Client: The target is the divalent-cation tolerance protein CutA from Idiomarina: MATPIQLTLCTTDSYDSAKQLAHSLVEKKLVACVNIVPNMTSVYSWEGQIHEDPEWLMLIKSTAERLENIKSAISAIHPYDSPELISINIEDGLPDYLKWVQDSVK

The starting antibody Fv is: VH: QVQLVQSGAEVKKPGSSVKVSCKASGYTSERSKVSWVRQAPGQGLEYLGYIAPKDGETNYNEKFKGRVTITADKSTSTAYMELSSLRSEDTAVYYCARDEVTRPQTLPLAVWGQGTMVTVSS VL: DVVMTQSPLSLPVTLGQPASISCRSSQSVINSNGANRLNWFQQRPGQSPRRLIYKALNRDSGVPDRFSGSGSGTDFTLKISRVEAEDVGVYYCMQDLQLPYTFGQGTKLEIK

The predicted pose of the binder on its target:
């Protein structure tokens, strides 16, 4: 059975931006934790050409109930017009960790 | 990196027209709007309007009541701004500026030309 | 049109000291996604404007980290933590929420 926990993936263009976003989300108690993953290369097609850009990936742990608030908080300060911001449901995990995630958000 | 080079200074009489060019060197997105902004001597910045080179869409500041026409020639990567029925208060430096457009964002007025002084005097 | 009001209009600052410039819009510049459509530009003497900050908070490429933007909705601030001689010029806020884009009156920063 799926849990009420979601992992949300969001990318940004710098470590400073990722830190700012992560701190904002945690301080507002919208999320339990944000992992910031450096050294990511995004490969994509744009206007007929293949691009490679360095980006930073945020792994955001929170509840499904908070997702709309998370989207709004990110959009308010994110440098991109249309950032990657996608969520997946967490199927299972260690019970104490999942409870900690739930207890950490408002 | 994009650079914008504008045509040279112009001295005009009241009632005439001026046409300023803005040539881009380097790659620019078809979605990148070209805007025009002016600055009278010792004054602030005033937005005139834009053209989107992809489809030729334009938008003009109503303050100019149809005196401004903005066009583009894709084959030469050049945009033009024409201001008609010139008055002395149209004396200003005229700048072109382009958006920076990438997949995740559009940043307005990211790159500016060097400016073109237009002097309207009798 | 959205009216952008800056203060102060003249800002003499001692080298190495902080500077702060305020910008107020006549209406909110937040778009439908919740982003603040507020920019800061620098114009050094004799030069074209250069964007420093976009979406209220984000430094443009190559802009020194002594420049920072803050604020939301209708009230915005540009701060320079340590003024350097090269910072002399006029600073403009600009909203890009709706057309025509509109600029503040400008704040002239001078070294005293």
């Amino acid at each position: 059975m799926a849990t009420p926990i979601q992992l949300t993936l969001c990318t940004t263009d710098s470590y400073d931006s990722a830190k700012q976003l992560a701190h904002s989300l945690v301080e507002k108690k919208l999320v339990a934790c944000v992992n910031i993953v450096p050294n990511m290369t995004s490969v994509y097609s744009w206007e007929g050409q293949i691009h490679e850009d360095p980006e930073w990936l945020m792994l955001i742990k929170s509840t499904a109930e908070r997702l709309e608030n998370i989207k709004s908080a990110i959009s308010a300060i994110h440098p991109y017009d249309s950032p990657e911001l996608i969520s997946i449901n967490i199927e299972d995990g260690l019970p104490d960790y999942l409870k900690w995630v739930q207890d950490s958000v408002k | 990196q994009v650079q914008l080079v504008q045509s040279g200074a112009e001295v005009k009489k009241p009632g005439s027209s001026v046409k300023v060019s803005c040539k881009a060197s380097g790659y620019t997105s078809e979605r990148s709007k070209v805007s025009w902004v002016r600055q009278a001597p010792g004054q602030g910045l005033e937005y005139l309007g834009y053209i989107a080179p992809k489809d030729g869409e334009t938008n003009y500041n109503e303050k100019f009541k149809g005196r401004v026409t903005i066009t583009a020639d894709k084959s030469t990567s050049t945009a033009y701004m024409e201001l008609s029925s010139l008055r002395s208060e149209d004396t200003a430096v005229y700048y072109c500026a382009r958006d920076e457009v990438t997949r995740p964002q559009t940043l307005p007025l990211a790159v500016w030309g060097q400016g073109t002084m237009v002097t309207v005097s009798s | 049109d959205v009216v952008m009001t800056q203060s102060p209009l003249s800002l003499p600052v001692t080298l190495g000291q902080p500077a702060s410039i305020s910008c107020r819009s006549s209406q909110s510049v937040i778009n439908s996604n919740g982003a603040n459509r507020l920019n800061w530009f620098q114009q050094r003497p004799g030069q074209s404007p250069r964007r420093l900050i976009y979406k209220a908070l984000n430094r443009d490429s190559g802009v020194p980290d002594r420049f920072s933007g803050s604020g939301s909705g209708t009230d915005f601030t540009l701060k320079i933590s340590r003024v350097e001689a090269e910072d002399v010029g006029v600073y403009y806020c600009m909203q890009d929420l709706q057309l025509p884009y509109t600029f503040g009156q400008g704040t002239k920063l001078e070294i005293k």

Consultant: All structures and outcomes here are computed predictions rather than measurements.

Client: Numbering each chain sequentially, does light-chain K55Y make a better or a worse binder?

Consultant: A worse one, by prediction. Light-chain Lys55, in CDR-L2, forms a salt bridge with target Asp81 and hydrogen bonds to the backbone of Pro79 and Tyr80. Tyrosine lacks the charged amine, a plausible cause, but the variant cannot be placed reliably, so its contacts are unknown.

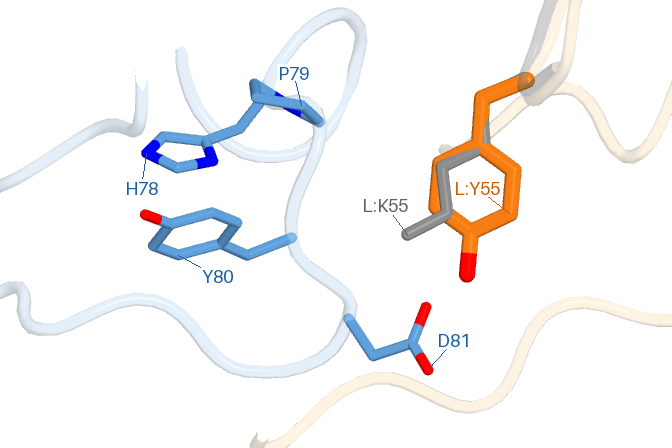
Light-chain K55Y overlaid on the parent's pose near target Pro79, Tyr80 and Asp81, with the old side chain gray, the new one orange and target residues blue. Here and below, any dashes link polar atoms that lie close in one sampled model; the text goes by what most predictions agree on, which may be fewer bonds.

Client: Might heavy-chain R103P bind more poorly?

Consultant: Yes, poorer binding is expected. In CDR-H3, Arg103 lies against target Tyr44 and Trp46. Proline has little reach and restricts the backbone, either of which could matter, though the variant's pose is uncertain.

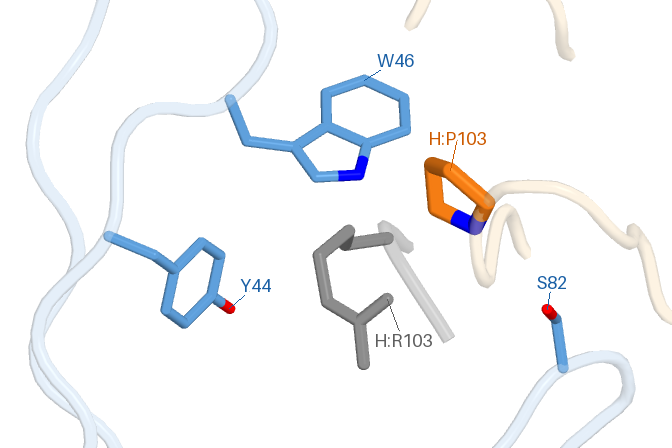
Heavy-chain R103P overlaid on the parent's pose near target Tyr44, Trp46 and Ser82.

Client: Does heavy-chain P104G with light-chain N36Q and Y54H compromise binding?

Consultant: Yes, it is predicted to. Heavy-chain Pro104 rests on target Tyr80 and makes backbone hydrogen bonds with Asp81 and Ser82. In the light chain, framework Tyr54 meets target Pro79, while Asn36 of CDR-L1 grazes Ala76. Glycine may loosen the loop, but no dependable pose emerges, and the three effects cannot be separated.

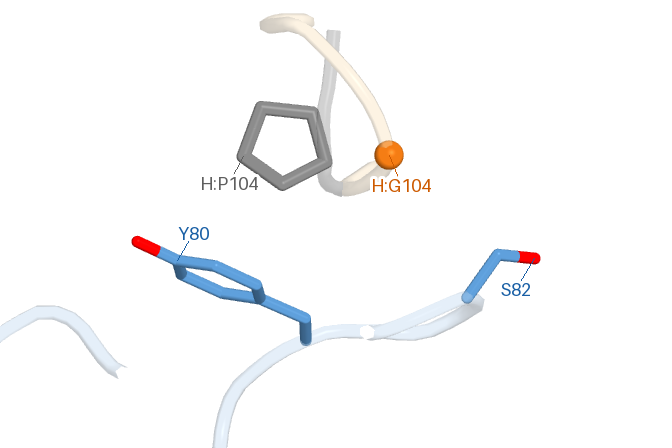
Heavy-chain P104G beside target Tyr80 and Ser82.

Client: True or false: heavy-chain V101A and R103S with light-chain N36D would cost some binding.

Consultant: True, a loss is predicted. Heavy-chain Val101 only brushes target Trp46, and light-chain Asn36 is similarly marginal. That makes shortening heavy-chain Arg103, which covers two target aromatics, the natural suspect, although the new contacts are unresolved. The starting design remains the parent.

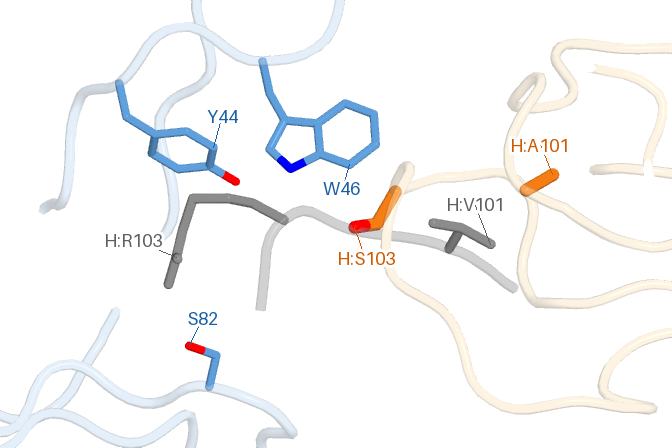
Heavy-chain R103S and V101A overlaid on the parent's pose near target Tyr44 and Trp46.

Client: For light-chain N58F, which way does binding move, if at all?

Consultant: Upward: predicted binding improves. In CDR-L2, Asn58 contacts only target Pro79, whereas phenylalanine spans Ile77, His78 and Pro79. A broad nonpolar ring probably covers this patch better than a small amide. Heavy-chain Arg103 and light-chain Lys55 also gain hydrogen bonds to the target backbone, at Ser82 and His78 respectively. This variant becomes the parent.

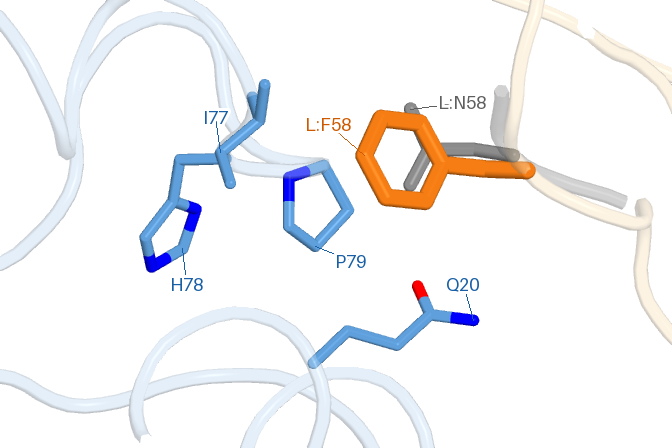
Light-chain N58F beside target Gln20, Ile77, His78 and Pro79.

Client: Imagine the parent with heavy-chain R31L, T102S and P104D. How would its affinity compare?

Consultant: Predicted affinity is roughly unchanged. In CDR-H1, Leu31 trades arginine's salt bridge with target Glu47 for packing against Trp46, which heavy-chain residue 102 still only skims. Heavy-chain Asp104 keeps the contact with target Tyr80 but sits near the like charges of Asp53 and Glu55, while heavy-chain Arg103 gains a salt bridge to that glutamate. Gains and losses may cancel, and the parent stays.

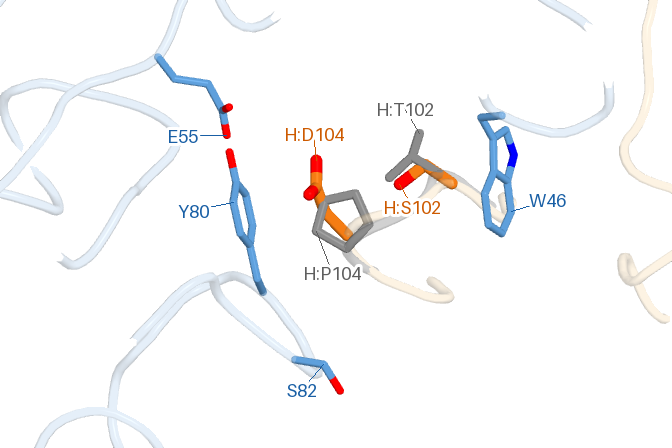
Heavy-chain P104D and T102S beside target Trp46, Glu55 and Tyr80.

Client: Do heavy-chain R31S, P104K and Q105R make a better or a worse binder?

Consultant: A better one, as modelled. Heavy-chain Lys104 adds a salt bridge to target Asp53 while keeping the Tyr80 packing and the backbone bond to Asp81. Its neighbour Arg105 gives up glutamine's packing against target Tyr80 and Asp81 but pairs with Asp13. Heavy-chain Ser31 holds target Glu47 by a hydrogen bond in place of a salt bridge.

Elsewhere, heavy-chain Arg103 exchanges its bond to target Ser82 for a salt bridge with Glu55, and light-chain Lys55 loses its bridge to Asp81. A more positive CDR-H3 seems to suit this acidic surface, though no single replacement can take the credit. All three enter the new parent.

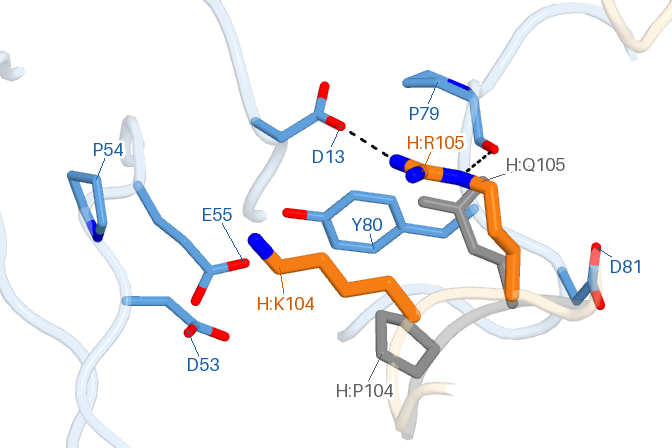
Heavy-chain P104K and Q105R beside target Asp13, Asp53, Glu55 and Tyr80.

Client: Might heavy-chain T102G, K104Y and R105M weaken binding?

Consultant: Yes, much poorer binding is expected. Heavy-chain Tyr104 lies against target Tyr44, Asp53, Glu55 and Tyr80, and heavy-chain Met105 against Tyr80 and Asp81, while Gly102 in the same loop stays peripheral. However, the salt bridges to target Asp13, Asp53 and Glu55 all vanish. Extra packing apparently cannot replace them.

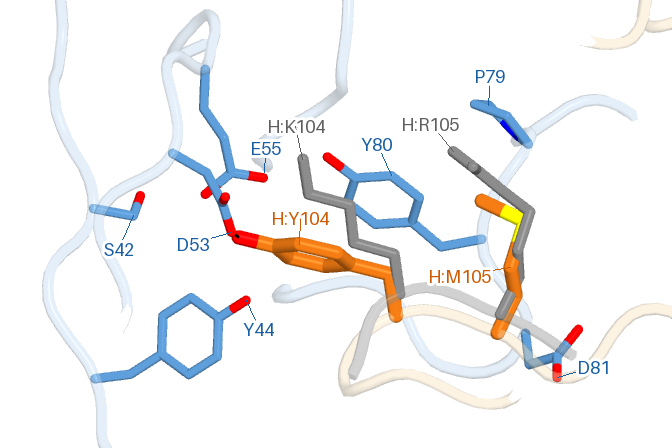
Heavy-chain K104Y and R105M beside target Tyr44, Asp53, Glu55, Tyr80 and Asp81.

Client: Do heavy-chain S32G, K54Y and K104H compromise binding relative to the parent?

Consultant: Yes, in the prediction they do. Heavy-chain positions 32 and 54, in CDR-H1 and CDR-H2, make no lasting target contact before or after. Heavy-chain His104 reduces the salt bridge with target Asp53 to a hydrogen bond, and its neighbour Arg103 loses the bridge to Glu55. Histidine is mostly neutral, which may explain the decline.

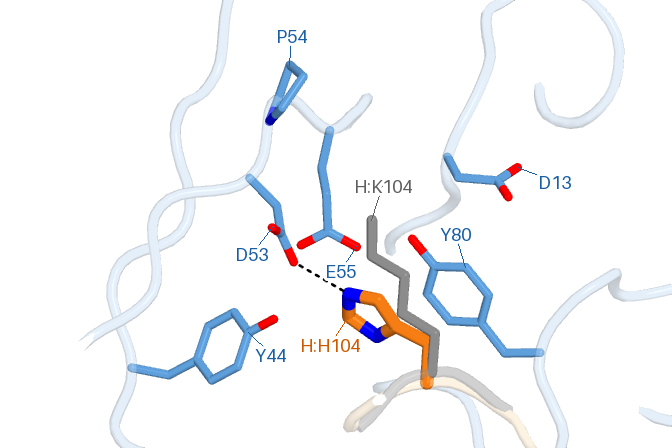
Heavy-chain K104H beside target Asp53, Glu55 and Tyr80.

Client: True or false: heavy-chain Y27R and K104W with light-chain Y54H would cost some binding.

Consultant: True, computed binding falls. Heavy-chain Trp104 contacts target Tyr44 and Tyr80 and hydrogen bonds to Asp53, but the salt bridges to Asp53 and Glu55 go. Light-chain His54 hardly reaches target Pro79, and heavy-chain residue 27, in CDR-H1, shifts its faint contact from target Glu47 to Gln49. Lost charge and lost packing could both contribute.

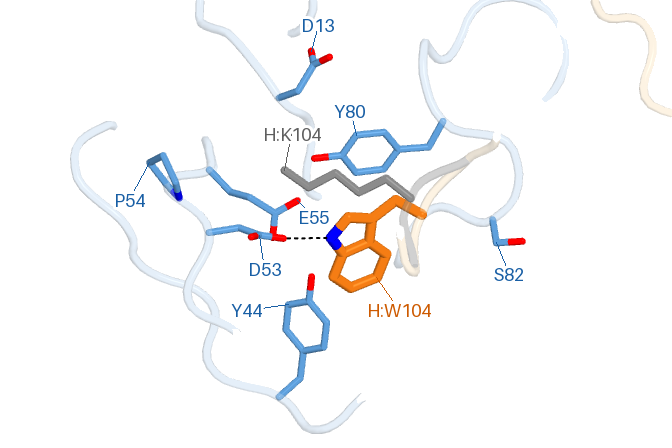
Heavy-chain K104W beside target Tyr44, Asp53 and Tyr80.

Client: For heavy-chain K33Y, what is the direction of any change?

Consultant: No clear change is predicted. Neither lysine nor tyrosine engages the target steadily from this CDR-H1 position, and the replacement is not kept.

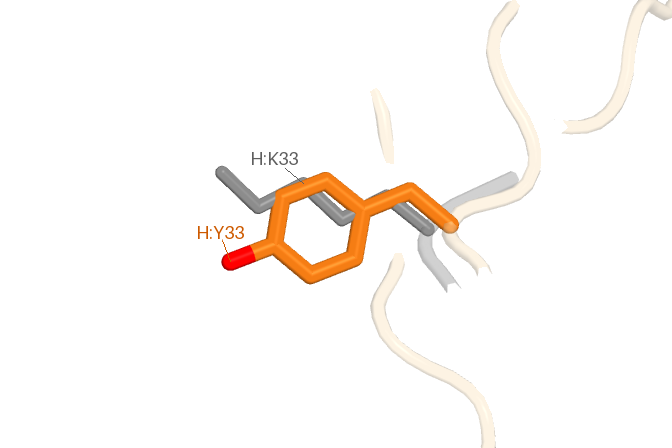
Heavy-chain K33Y, with no target residue close enough to draw.

Client: Imagine heavy-chain K104R and T106N with light-chain K55D. How would affinity compare?

Consultant: Predicted affinity is far lower than the parent's. Heavy-chain Arg104 bridges both target Asp53 and Glu55, though the adjacent Arg103 loses its own bridge. Heavy-chain Asn106 preserves threonine's backbone hydrogen bond to target Asp81. Light-chain Asp55, however, drops lysine's bonds to the target backbone at His78 and Tyr80 and puts a negative charge near Asp81. That reversal is the likeliest cause, but it is not isolated.

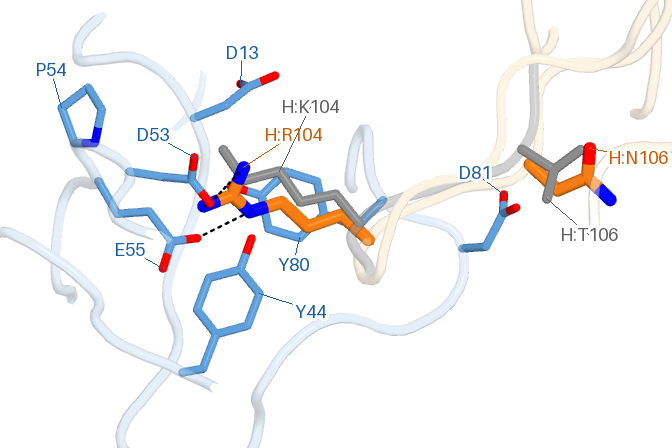
Heavy-chain K104R and T106N beside target Asp53, Glu55, Tyr80 and Asp81.

Client: Do heavy-chain Y27N, V101I and K104L make a better or a worse binder?

Consultant: A far worse one, by prediction. Heavy-chain Leu104 retains the contacts with target Tyr80 and Asp81 but cannot pair with Asp53. Heavy-chain Asn27 loses a glancing contact with target Glu47, and heavy-chain Ile101 stays at the edge of Trp46. The missing salt bridge may contribute, though the contacts do not fully explain so large a drop.

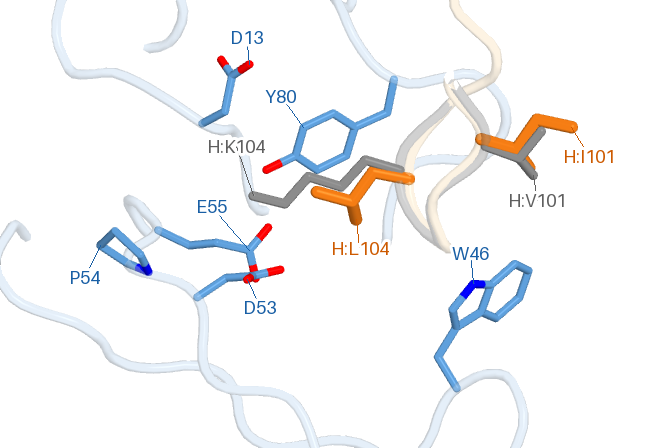
Heavy-chain K104L and V101I beside target Trp46, Asp53 and Tyr80.

Client: Might light-chain N33K bind more poorly?

Consultant: No, similar binding is expected. In CDR-L1, Asn33 lightly touches target Ser72, Ser75, Ala76 and Asp81. Lysine adds hydrogen bonds to target Ser82 and the Asp81 backbone without evident benefit, perhaps because they merely replace bonds to water. The parent stays.

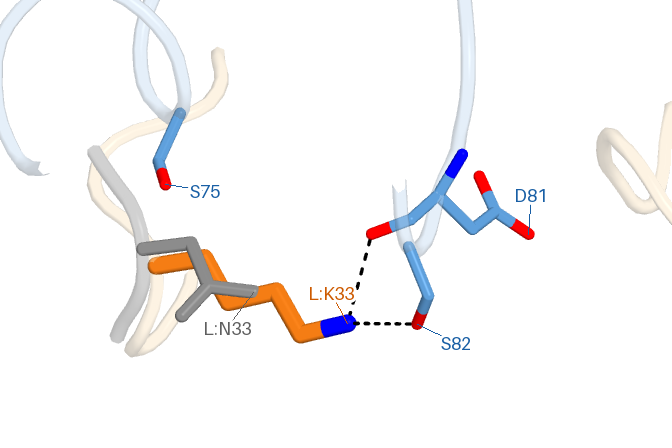
Light-chain N33K beside target Ser75, Asp81 and Ser82.

Client: Does heavy-chain E30K compromise binding?

Consultant: No, it is predicted to match the parent. In CDR-H1, Glu30 scarcely meets target Glu47. Lysine bonds to that residue through its backbone and forms no salt bridge, so the reversed charge seems to go unused. It is not carried forward.

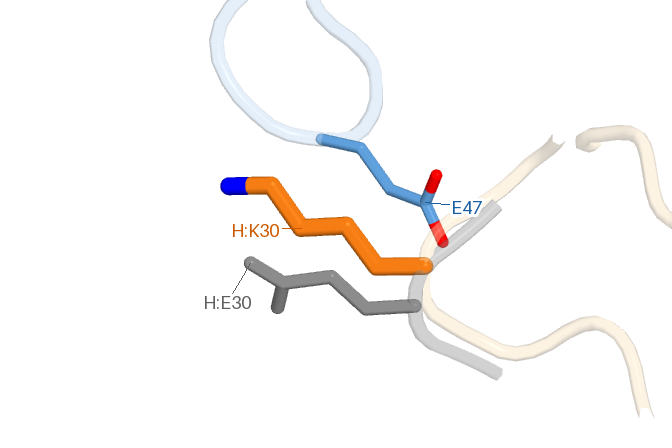
Heavy-chain E30K beside target Glu47.

Client: True or false: light-chain N33Y would cost some binding.

Consultant: False, modelled binding is retained. Like asparagine, tyrosine only grazes target Ser75 and Ala76, so the ring apparently finds little to cover. The parent is unchanged.

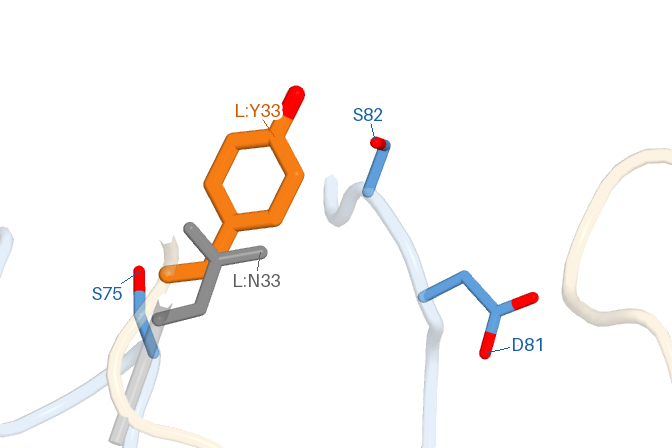
Light-chain N33Y beside target Ser75, Asp81 and Ser82.

Client: Which design is best overall?

Consultant: The one with light-chain N58F and heavy-chain R31S, P104K and Q105R. It is predicted to bind far better than the start, with moderate confidence in its interface. Its sequence is: VH: QVQLVQSGAEVKKPGSSVKVSCKASGYTSESSKVSWVRQAPGQGLEYLGYIAPKDGETNYNEKFKGRVTITADKSTSTAYMELSSLRSEDTAVYYCARDEVTRKRTLPLAVWGQGTMVTVSS VL: DVVMTQSPLSLPVTLGQPASISCRSSQSVINSNGANRLNWFQQRPGQSPRRLIYKALFRDSGVPDRFSGSGSGTDFTLKISRVEAEDVGVYYCMQDLQLPYTFGQGTKLEIK

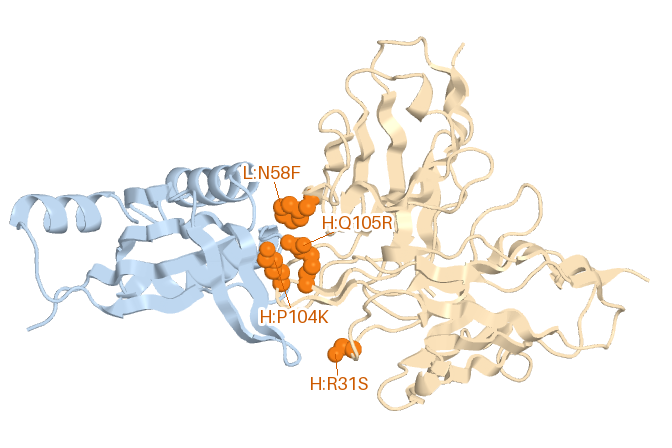
The whole final complex, with the target pale blue, the binder pale orange and side chains that differ from the start as orange spheres.

Client: What does this target want from a binder?

Consultant: The predictions favor long, positive side chains in CDR-H3. Heavy-chain Arg103, Lys104 and Arg105 pair with target Glu55, Asp53 and Asp13 respectively, while the loop lies against Tyr44, Trp46 and Tyr80 and bonds through its backbone to Asp81. Small, polar heavy-chain Ser29 and Ser31 hold target Glu47.

In the light chain, they favor phenylalanine at 58, the only improvement traced to one replacement, alongside Tyr54 and Leu57 over target Ile77 to Pro79. Light-chain Lys55 donates hydrogen bonds to the target backbone, and light-chain Arg37 and Arg59 pair with target Asp81 and Asp16.

They disfavor tyrosine at light-chain 55 and proline at heavy-chain 103. Judging only from combined replacements, they also disfavor an acid at light-chain 55 and exchanging heavy-chain Lys104 for a neutral residue. Extra contacts alone are a poor guide: added packing does not appear to repay lost salt bridges, and the replacements at heavy-chain 30 and 33 and light-chain 33 leave predicted binding about the same.